Student: The target is the tRNA threonylcarbamoyladenosine biosynthesis protein TsaE from Bacteroidales: MKTEFEYTLDEIESAASEIIKAFDGRKIVRFIGEMGAGKTTMIKSLCKLLGVDEEVTSPTFAIVNEYEGAGCRVFHFDFYRVKNQQEAIDLGLADYFYSGEYVFMEWPQLVDDFMPDDVVTLTIKEIDPTKRHATVEFA

The starting nanobody, numbered sequentially like the target, is: QVQLQESGGGLVQPGGSLRLSCAASGSIFLISDAGWYRQAPGKQRELVAAIFGKGPTDYADSVKGRFTISRDNAKNTVYLQMNSLKPEDTAVYYCTALFPGLPDPYWGQGTQVTVSS

The predicted pose of the binder on its target:
């Protein structure tokens, strides 16, 4: 399954609403894009849709942040500083996948072997300073 | 719909062995990822073993070297081989799994393992 979107930064809330529908109820999501492509900005909008009130920031140094939404929870991972698969196992990654909660992962390439078969991949590319192209894919 | 059914629990003496099975029924989907959790009275449920889609495994430190998770895709079944059992392993053991096309994890009802003399 593959769905494509284009949006400007002014449209990000509307885009996030359509993007989450394209997840088709899936909660485990990989965010792919170059630094500055807008992964964290989109994660902020998705968390807002899920009822998160607190400030959402990249957990690059903390590796994972947890947020309370409306009737759900969001675990926001950043694997940028993770050096090997054993570090991911030591974080207790299985517990997050079996929690039934949202799991949003930035920089997930090191942990590709741990992903469920139909993990959602959201790819974001910058078209110009204000415009983004997003692709939602899963098996 | 989809159900996970655990079997193989029971009463065993210290040092004994048990093999737990977790069979998926009512499913056209193969198990993608699976895990065994356990919960002893008065304790939080904890991960015992996990097997991820491409083969990596994870074990709790307390069972490492004694327990082995495995799966048989032809039977859509996950196993937990438990050797050198200790009284501390006494718990209800729960199977959990992820399936392609189904967004939430599924949980079995649990099977009791009791290790006592």
């Amino acid at each position: 399954m593959k769905t494509e979107f284009e949006y400007t930064l002014d449209e990000i809330e509307s885009a996030a609403s359509e993007i989450i529908k394209a997840f088709d109820g899936r909660k485990i999501v990989r965010f792919i894009g170059e630094m500055g492509a807008g992964k964290t900005t989109m994660i902020k909008s998705l968390c807002k849709l899920l009822g998160v009130d607190e400030e959402v920031t990249s957990p690059t140094f903390a590796i994972v942040n947890e947020y309370e939404g409306a009737g759900c929870r969001v675990f926001h991972f950043d694997f940028y500083r993770v050096k090997n698969q054993q570090e991911a196992i030591d974080l207790g990654l299985a517990d997050y996948f079996y929690s039934g909660e949202y799991v949003f992962m930035e920089w997930p390439q090191l942990v590709d072997d741990f992903m469920p078969d139909d993990v959602v991949t959201l790819t974001i590319k910058e078209i110009d300073p204000t415009k983004r192209h997003a692709t939602v894919e899963f098996a | 719909q989809v159900q996970l059914q655990e079997s193989g629990g029971g009463l065993v003496q210290p040092g004994g062995s048990l093999r737990l099975s977790c069979a998926a029924s009512g499913s056209i989907f193969l198990i993608s990822d699976a895990g065994w959790y356990r919960q002893a009275p008065g304790k939080q449920r904890e991960l015992v073993a996990a097997i991820f889609g491409k083969g990596p495994t994870d074990y709790a430190d307390s069972v490492k070297g004694r327990f082995t998770i495995s799966r048989d895709n032809a039977k859509n079944t996950v196993y937990l081989q438990m050797n050198s059992l200790k009284p501390e392993d006494t718990a209800v053991y729960y199977c959990t799994a992820l399936f392609p096309g189904l967004p939430d994890p599924y949980w079995g009802q649990g099977t009791q393992v009791t290790v006592s003399s």

All structures and binding changes here are computed predictions, not measurements.

How does the first trial, Asp58Tyr/Thr96Tyr in the binder, fare?

Tutor: It is a large predicted loss. Originally, Asp58 in CDR2 rests against target Ile89, and Thr96 in CDR3 against target Tyr98. Two bulky rings may crowd these spots, but the variant has no reliable placement to confirm that.

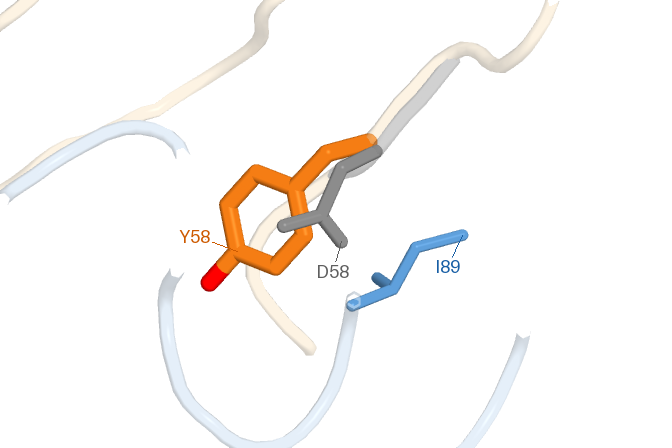
Asp58Tyr is overlaid on the earlier pose near target Ile89, with the old side chain gray, the new one orange and the target blue. The close-ups each come from a single predicted structure, whose polar contacts are dashed; the discussion ignores those that don't recur across predictions.

Student: What about Thr96Ile/Phe99Asn?

Tutor: That ranks far lower than the starting design. Binder Phe99 only grazes target Asp118, while isoleucine removes Thr96's hydroxyl beside target Tyr98. The new contacts are uncertain, and either swap could be responsible.

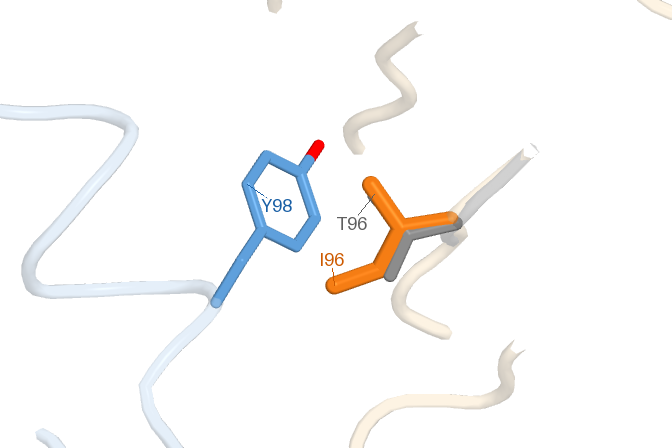
Thr96Ile is superimposed on the earlier pose beside target Tyr98.

Student: And Asp33Tyr/Asp58Asn?

Tutor: It is computed to be strongly unfavorable. Asp33 in CDR1 hydrogen-bonds to target Tyr98 through its backbone, which a large ring might displace. Asparagine also removes the charge beside target Ile89, but no trustworthy structure emerges to favor either explanation.

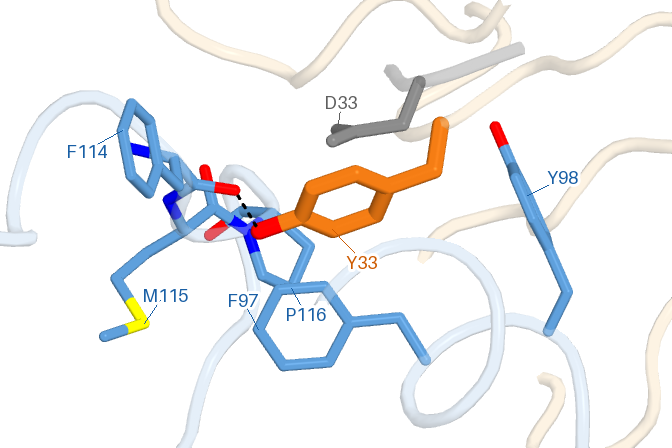
Asp33Tyr is shown with target Phe97, Tyr98 and Phe114 through Pro116.

Student: What does Phe52Tyr/Leu98Tyr do?

Tutor: It scores far below the starting design. Phe52 in CDR2 nestles against target Ala94, Phe97 and Phe114, and Leu98 in CDR3 against target Tyr98 and Pro116. This largely nonpolar patch may tolerate added hydroxyls and bulk poorly, though the variant's position is unresolved.

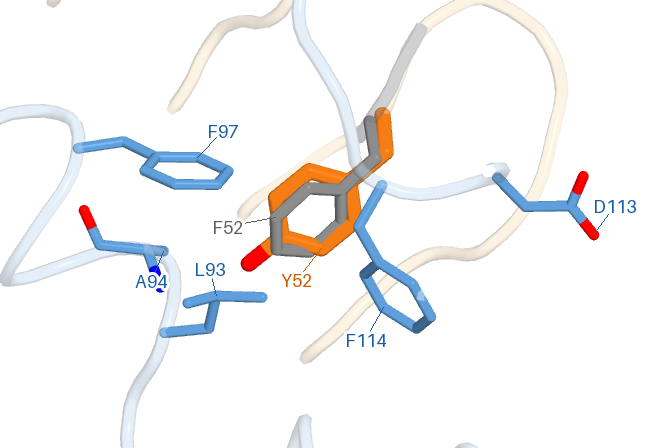
Phe52Tyr is overlaid on the earlier pose near target Ala94, Phe97 and Phe114.

Student: How about Lys54Arg/Leu98Val?

Tutor: The predicted loss is large. Arginine keeps the positive charge of Lys54, which lies against target Asp113, while valine shortens the side chain reaching target Tyr98 and Pro116. Lost packing is plausible, but without a dependable pose it remains a guess.

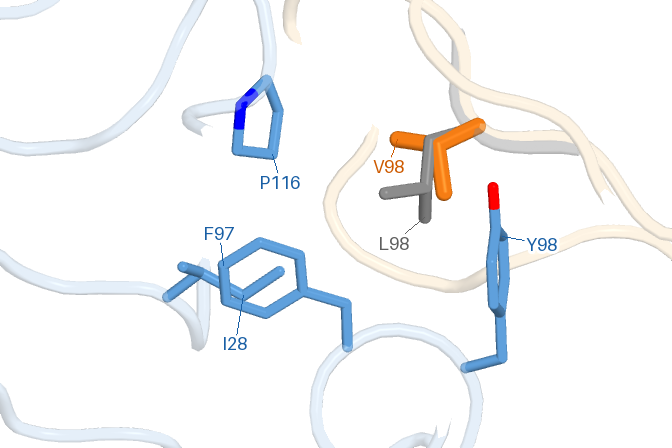
Leu98Val is laid onto the earlier pose among target Ile28, Phe97, Tyr98 and Pro116.

Student: What happens with Ser32Asp/Asp33Ser in CDR1?

Tutor: This is a predicted gain, and it becomes the parent sequence for the next trial. Asp32 keeps serine's packing and hydrogen bond to the backbone of target Asp117, and adds contact with target Pro116, despite sitting near the like charges of target Asp117 and Asp118. Ser33 only brushes target Tyr98, where Asp33 made a backbone hydrogen bond. The added packing may help, as may removing a charge beside the aromatic patch.

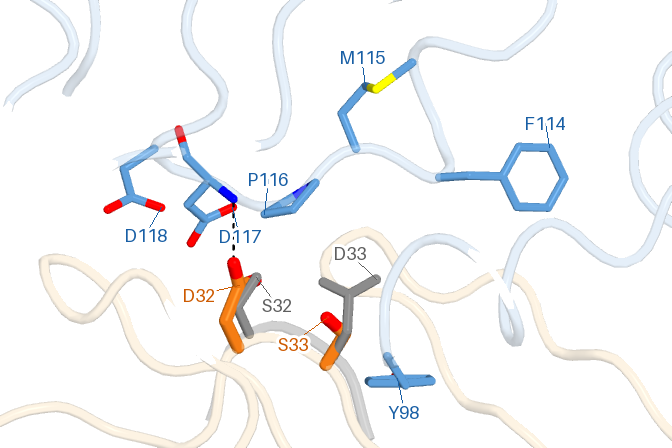
Ser32Asp/Asp33Ser appears with target Tyr98 and Phe114 through Asp118.

Student: Where does Leu98Ile/Asp104Arg land?

Tutor: It ranks lower than the parent sequence. Ile98 touches target Phe97 as well as Tyr98, and binder Lys54 gains a backbone hydrogen bond with target Asp113. However, Asp104's salt bridge to target Lys27 disappears, and arginine finds no steady partner. Reversing the charge near a lysine may outweigh the additions.

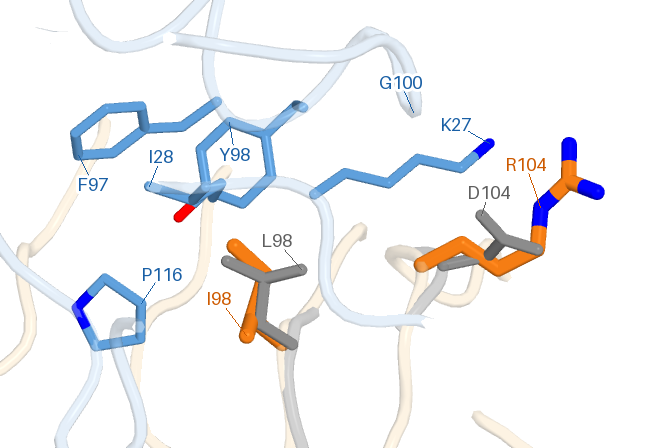
Leu98Ile/Asp104Arg is drawn with target Lys27, Phe97 and Tyr98.

Student: And Phe52Val/Lys54His?

Tutor: That is computed to be very unfavorable. Valine probably cannot fill the ring's space against target Ala94, Phe97 and Phe114, and histidine largely gives up the positive charge beside target Asp113. How this variant would sit is unclear.

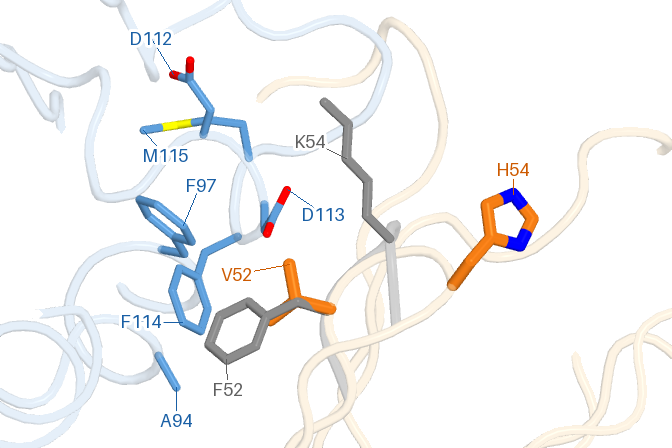
Phe52Val/Lys54His is superimposed on the earlier pose near target Ala94, Phe97, Asp113 and Phe114.

Student: What comes of Phe29Tyr/Pro100Arg?

Tutor: It scores above the parent sequence, and both swaps are carried forward. Binder position 29 has no steady target contact with either ring. In CDR3, Pro100 only skims target Asp118, whereas Arg100 lies against target Asp117, and binder Pro103 picks up target Arg26. A positive side chain plausibly suits the two aspartates, although its effect is not isolated.

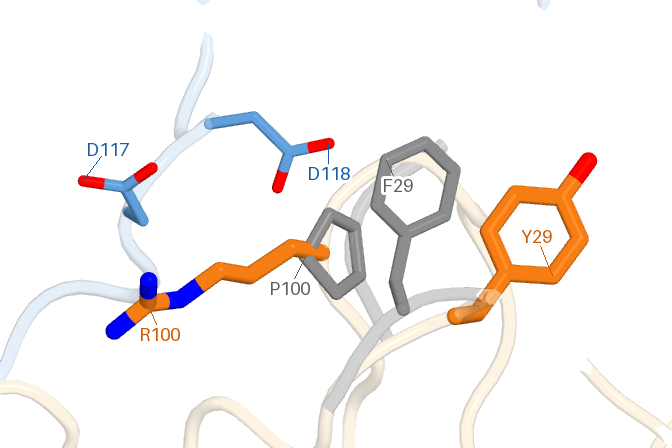
Phe29Tyr/Pro100Arg is shown with target Asp117 and Asp118.

Student: How does Leu98Met/Gly101Leu compare?

Tutor: It gives a predicted loss. Methionine keeps leucine's contacts with target Tyr98 and Pro116 and also reaches target Ile28. But Gly101's backbone hydrogen bond to target Asp118 gives way to glancing contacts with target Arg26 and Asp118, and binder Tyr37 stops packing against target Tyr98. The loop may need glycine's flexibility to make that bond.

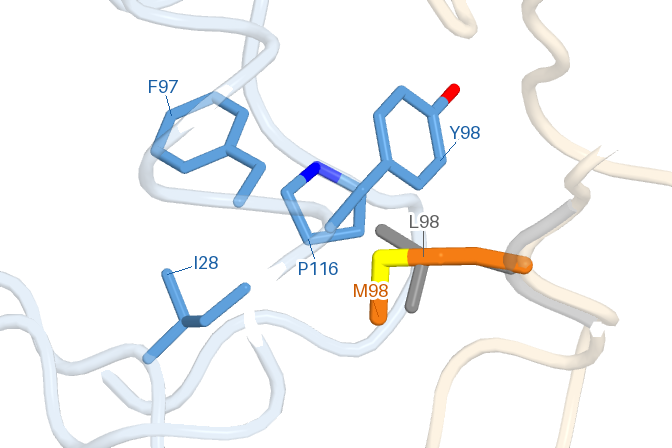
Leu98Met appears among target Ile28, Phe97, Tyr98 and Pro116.

Student: What about Asp58Gly/Thr96Ser?

Tutor: It ranks far lower than the parent sequence. Both swaps trim side chains that touch the target, at Ile89 and Tyr98 respectively, and no convincing arrangement results. Larger replacements also fare poorly, suggesting a need for a close fit, but neither position is changed alone.

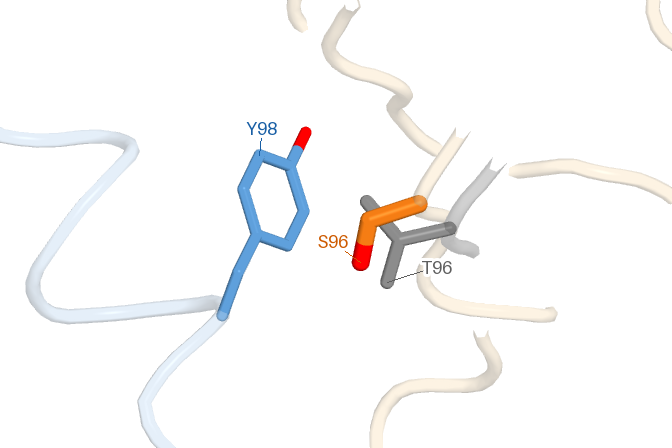
Thr96Ser is drawn beside target Tyr98.

Student: And Gly53Phe/Pro105Lys?

Tutor: This pair scores far below the parent sequence. Gly53 in CDR2 lightly touches target Phe114 and Met115, while Pro105 in CDR3 sits against target Tyr98 and Gly100. The new geometry is uncertain, but a ring might not fit at the first site, and a flexible, charged lysine might replace proline poorly at the second.

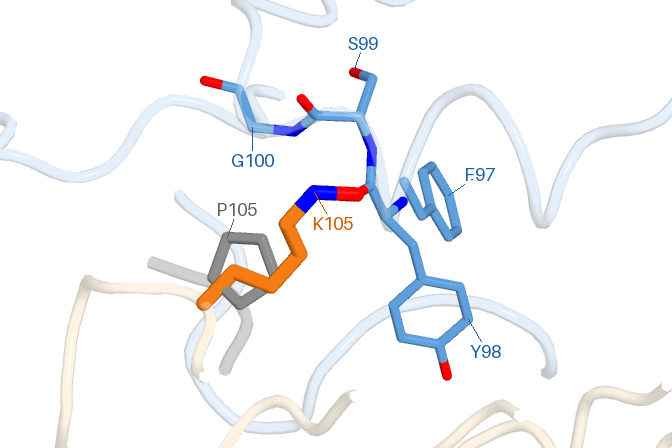
Pro105Lys is shown with target Phe97 through Gly100.

Student: What does Gly53Ala/Asp104Thr change?

Tutor: The ranking is essentially unchanged, so the parent sequence stays. Alanine, like glycine, makes only faint contacts, now with target Met115, Pro116 and Asp117. Asp104 scarcely reaches target Lys27 in this parent sequence, which may explain why threonine, with no steady contact, is tolerated. Binder Arg100 gains a salt bridge to target Asp117 without a net benefit.

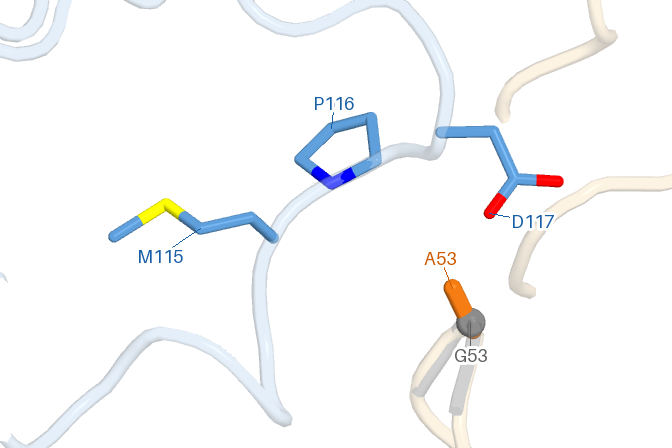
Gly53Ala appears beside target Met115, Pro116 and Asp117.

Student: How does Asp32Glu/Ser33Asn fare?

Tutor: It is computed to be unfavorable. Glutamate keeps aspartate's contacts with target Pro116 and Asp117. Ser33 hydrogen-bonds to target Tyr98 in the current parent sequence, whereas asparagine leans on that residue and bonds to the backbone of target Phe114. Binder Arg100 also gains a salt bridge to target Asp117, so the contacts do not readily explain the loss.

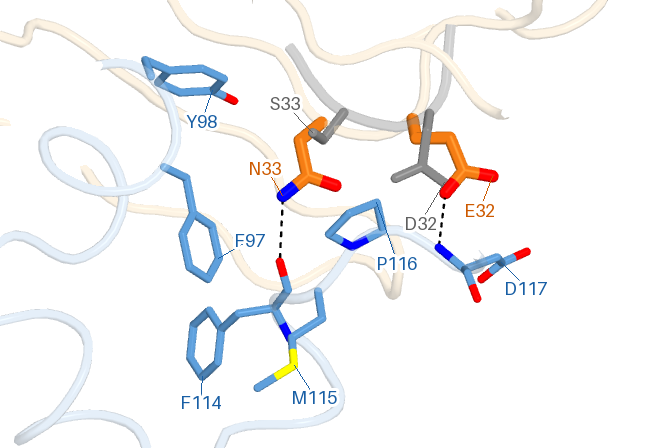
Asp32Glu/Ser33Asn is drawn with target Tyr98, Phe114, Pro116 and Asp117.

Student: And Ile28Gly/Pro56Arg?

Tutor: It ranks higher and becomes the parent sequence. Binder position 28 makes no steady target contact before or after. In CDR2, Arg56 keeps proline's packing against target Asp113 and Phe114 and adds a salt bridge to Asp113. Binder Asp32 gains a hydrogen bond to the backbone of target Asp118, and binder Ser33 and Phe52 reach target Pro116 and Met115 respectively, while binder Asp58 leaves target Ile89. The new charge pair probably contributes, but the swaps are not separated.

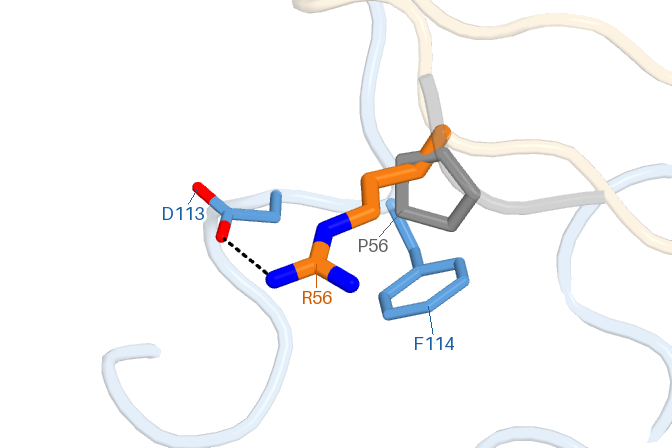
Pro56Arg is shown with target Asp113 and Phe114.

Student: Which design ranks highest overall?

Tutor: The one carrying Ile28Gly/Phe29Tyr/Ser32Asp/Asp33Ser/Pro56Arg/Pro100Arg, a large predicted gain over the start with a confidently modelled interface: QVQLQESGGGLVQPGGSLRLSCAASGSGYLIDSAGWYRQAPGKQRELVAAIFGKGRTDYADSVKGRFTISRDNAKNTVYLQMNSLKPEDTAVYYCTALFRGLPDPYWGQGTQVTVSS

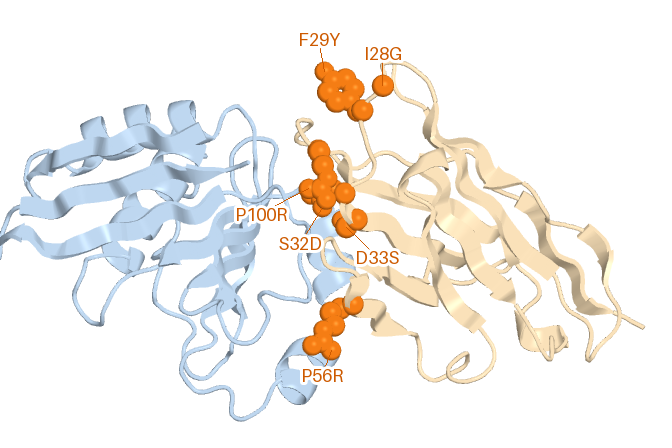
The whole final complex shows the target in pale blue, the binder in pale orange and the changed side chains as orange spheres.

Student: What does this target want from a binder?

Tutor: The predictions favor a closely fitted, largely nonpolar core. Binder Phe52 covers target Ala94, Phe97, Phe114 and Met115, with framework Leu47 also against Ala94. Binder Thr96, Leu98, Pro105 and framework Tyr37 surround target Tyr98, which hydrogen-bonds to the binder's small Ser33 and its Ala34 backbone. Tyr37 also bonds to target Asp95.

Around that core, they favor positive side chains at binder positions 54, 56 and 100, facing target Asp113 and Asp117. Charge is not everything, since binder Asp32 bonds to the same acidic loop's backbone and binder Gly101 offers its own backbone to target Asp118. Binder Asp104 pairs with target Lys27, though a neutral threonine appears tolerable.

The predictions argue against resizing binder positions 52, 58, 96 and 98, putting large side chains at 33, 53 or 101, and placing positive charge at 104 or 105. Because every trial pairs two swaps, each of these preferences remains an inference.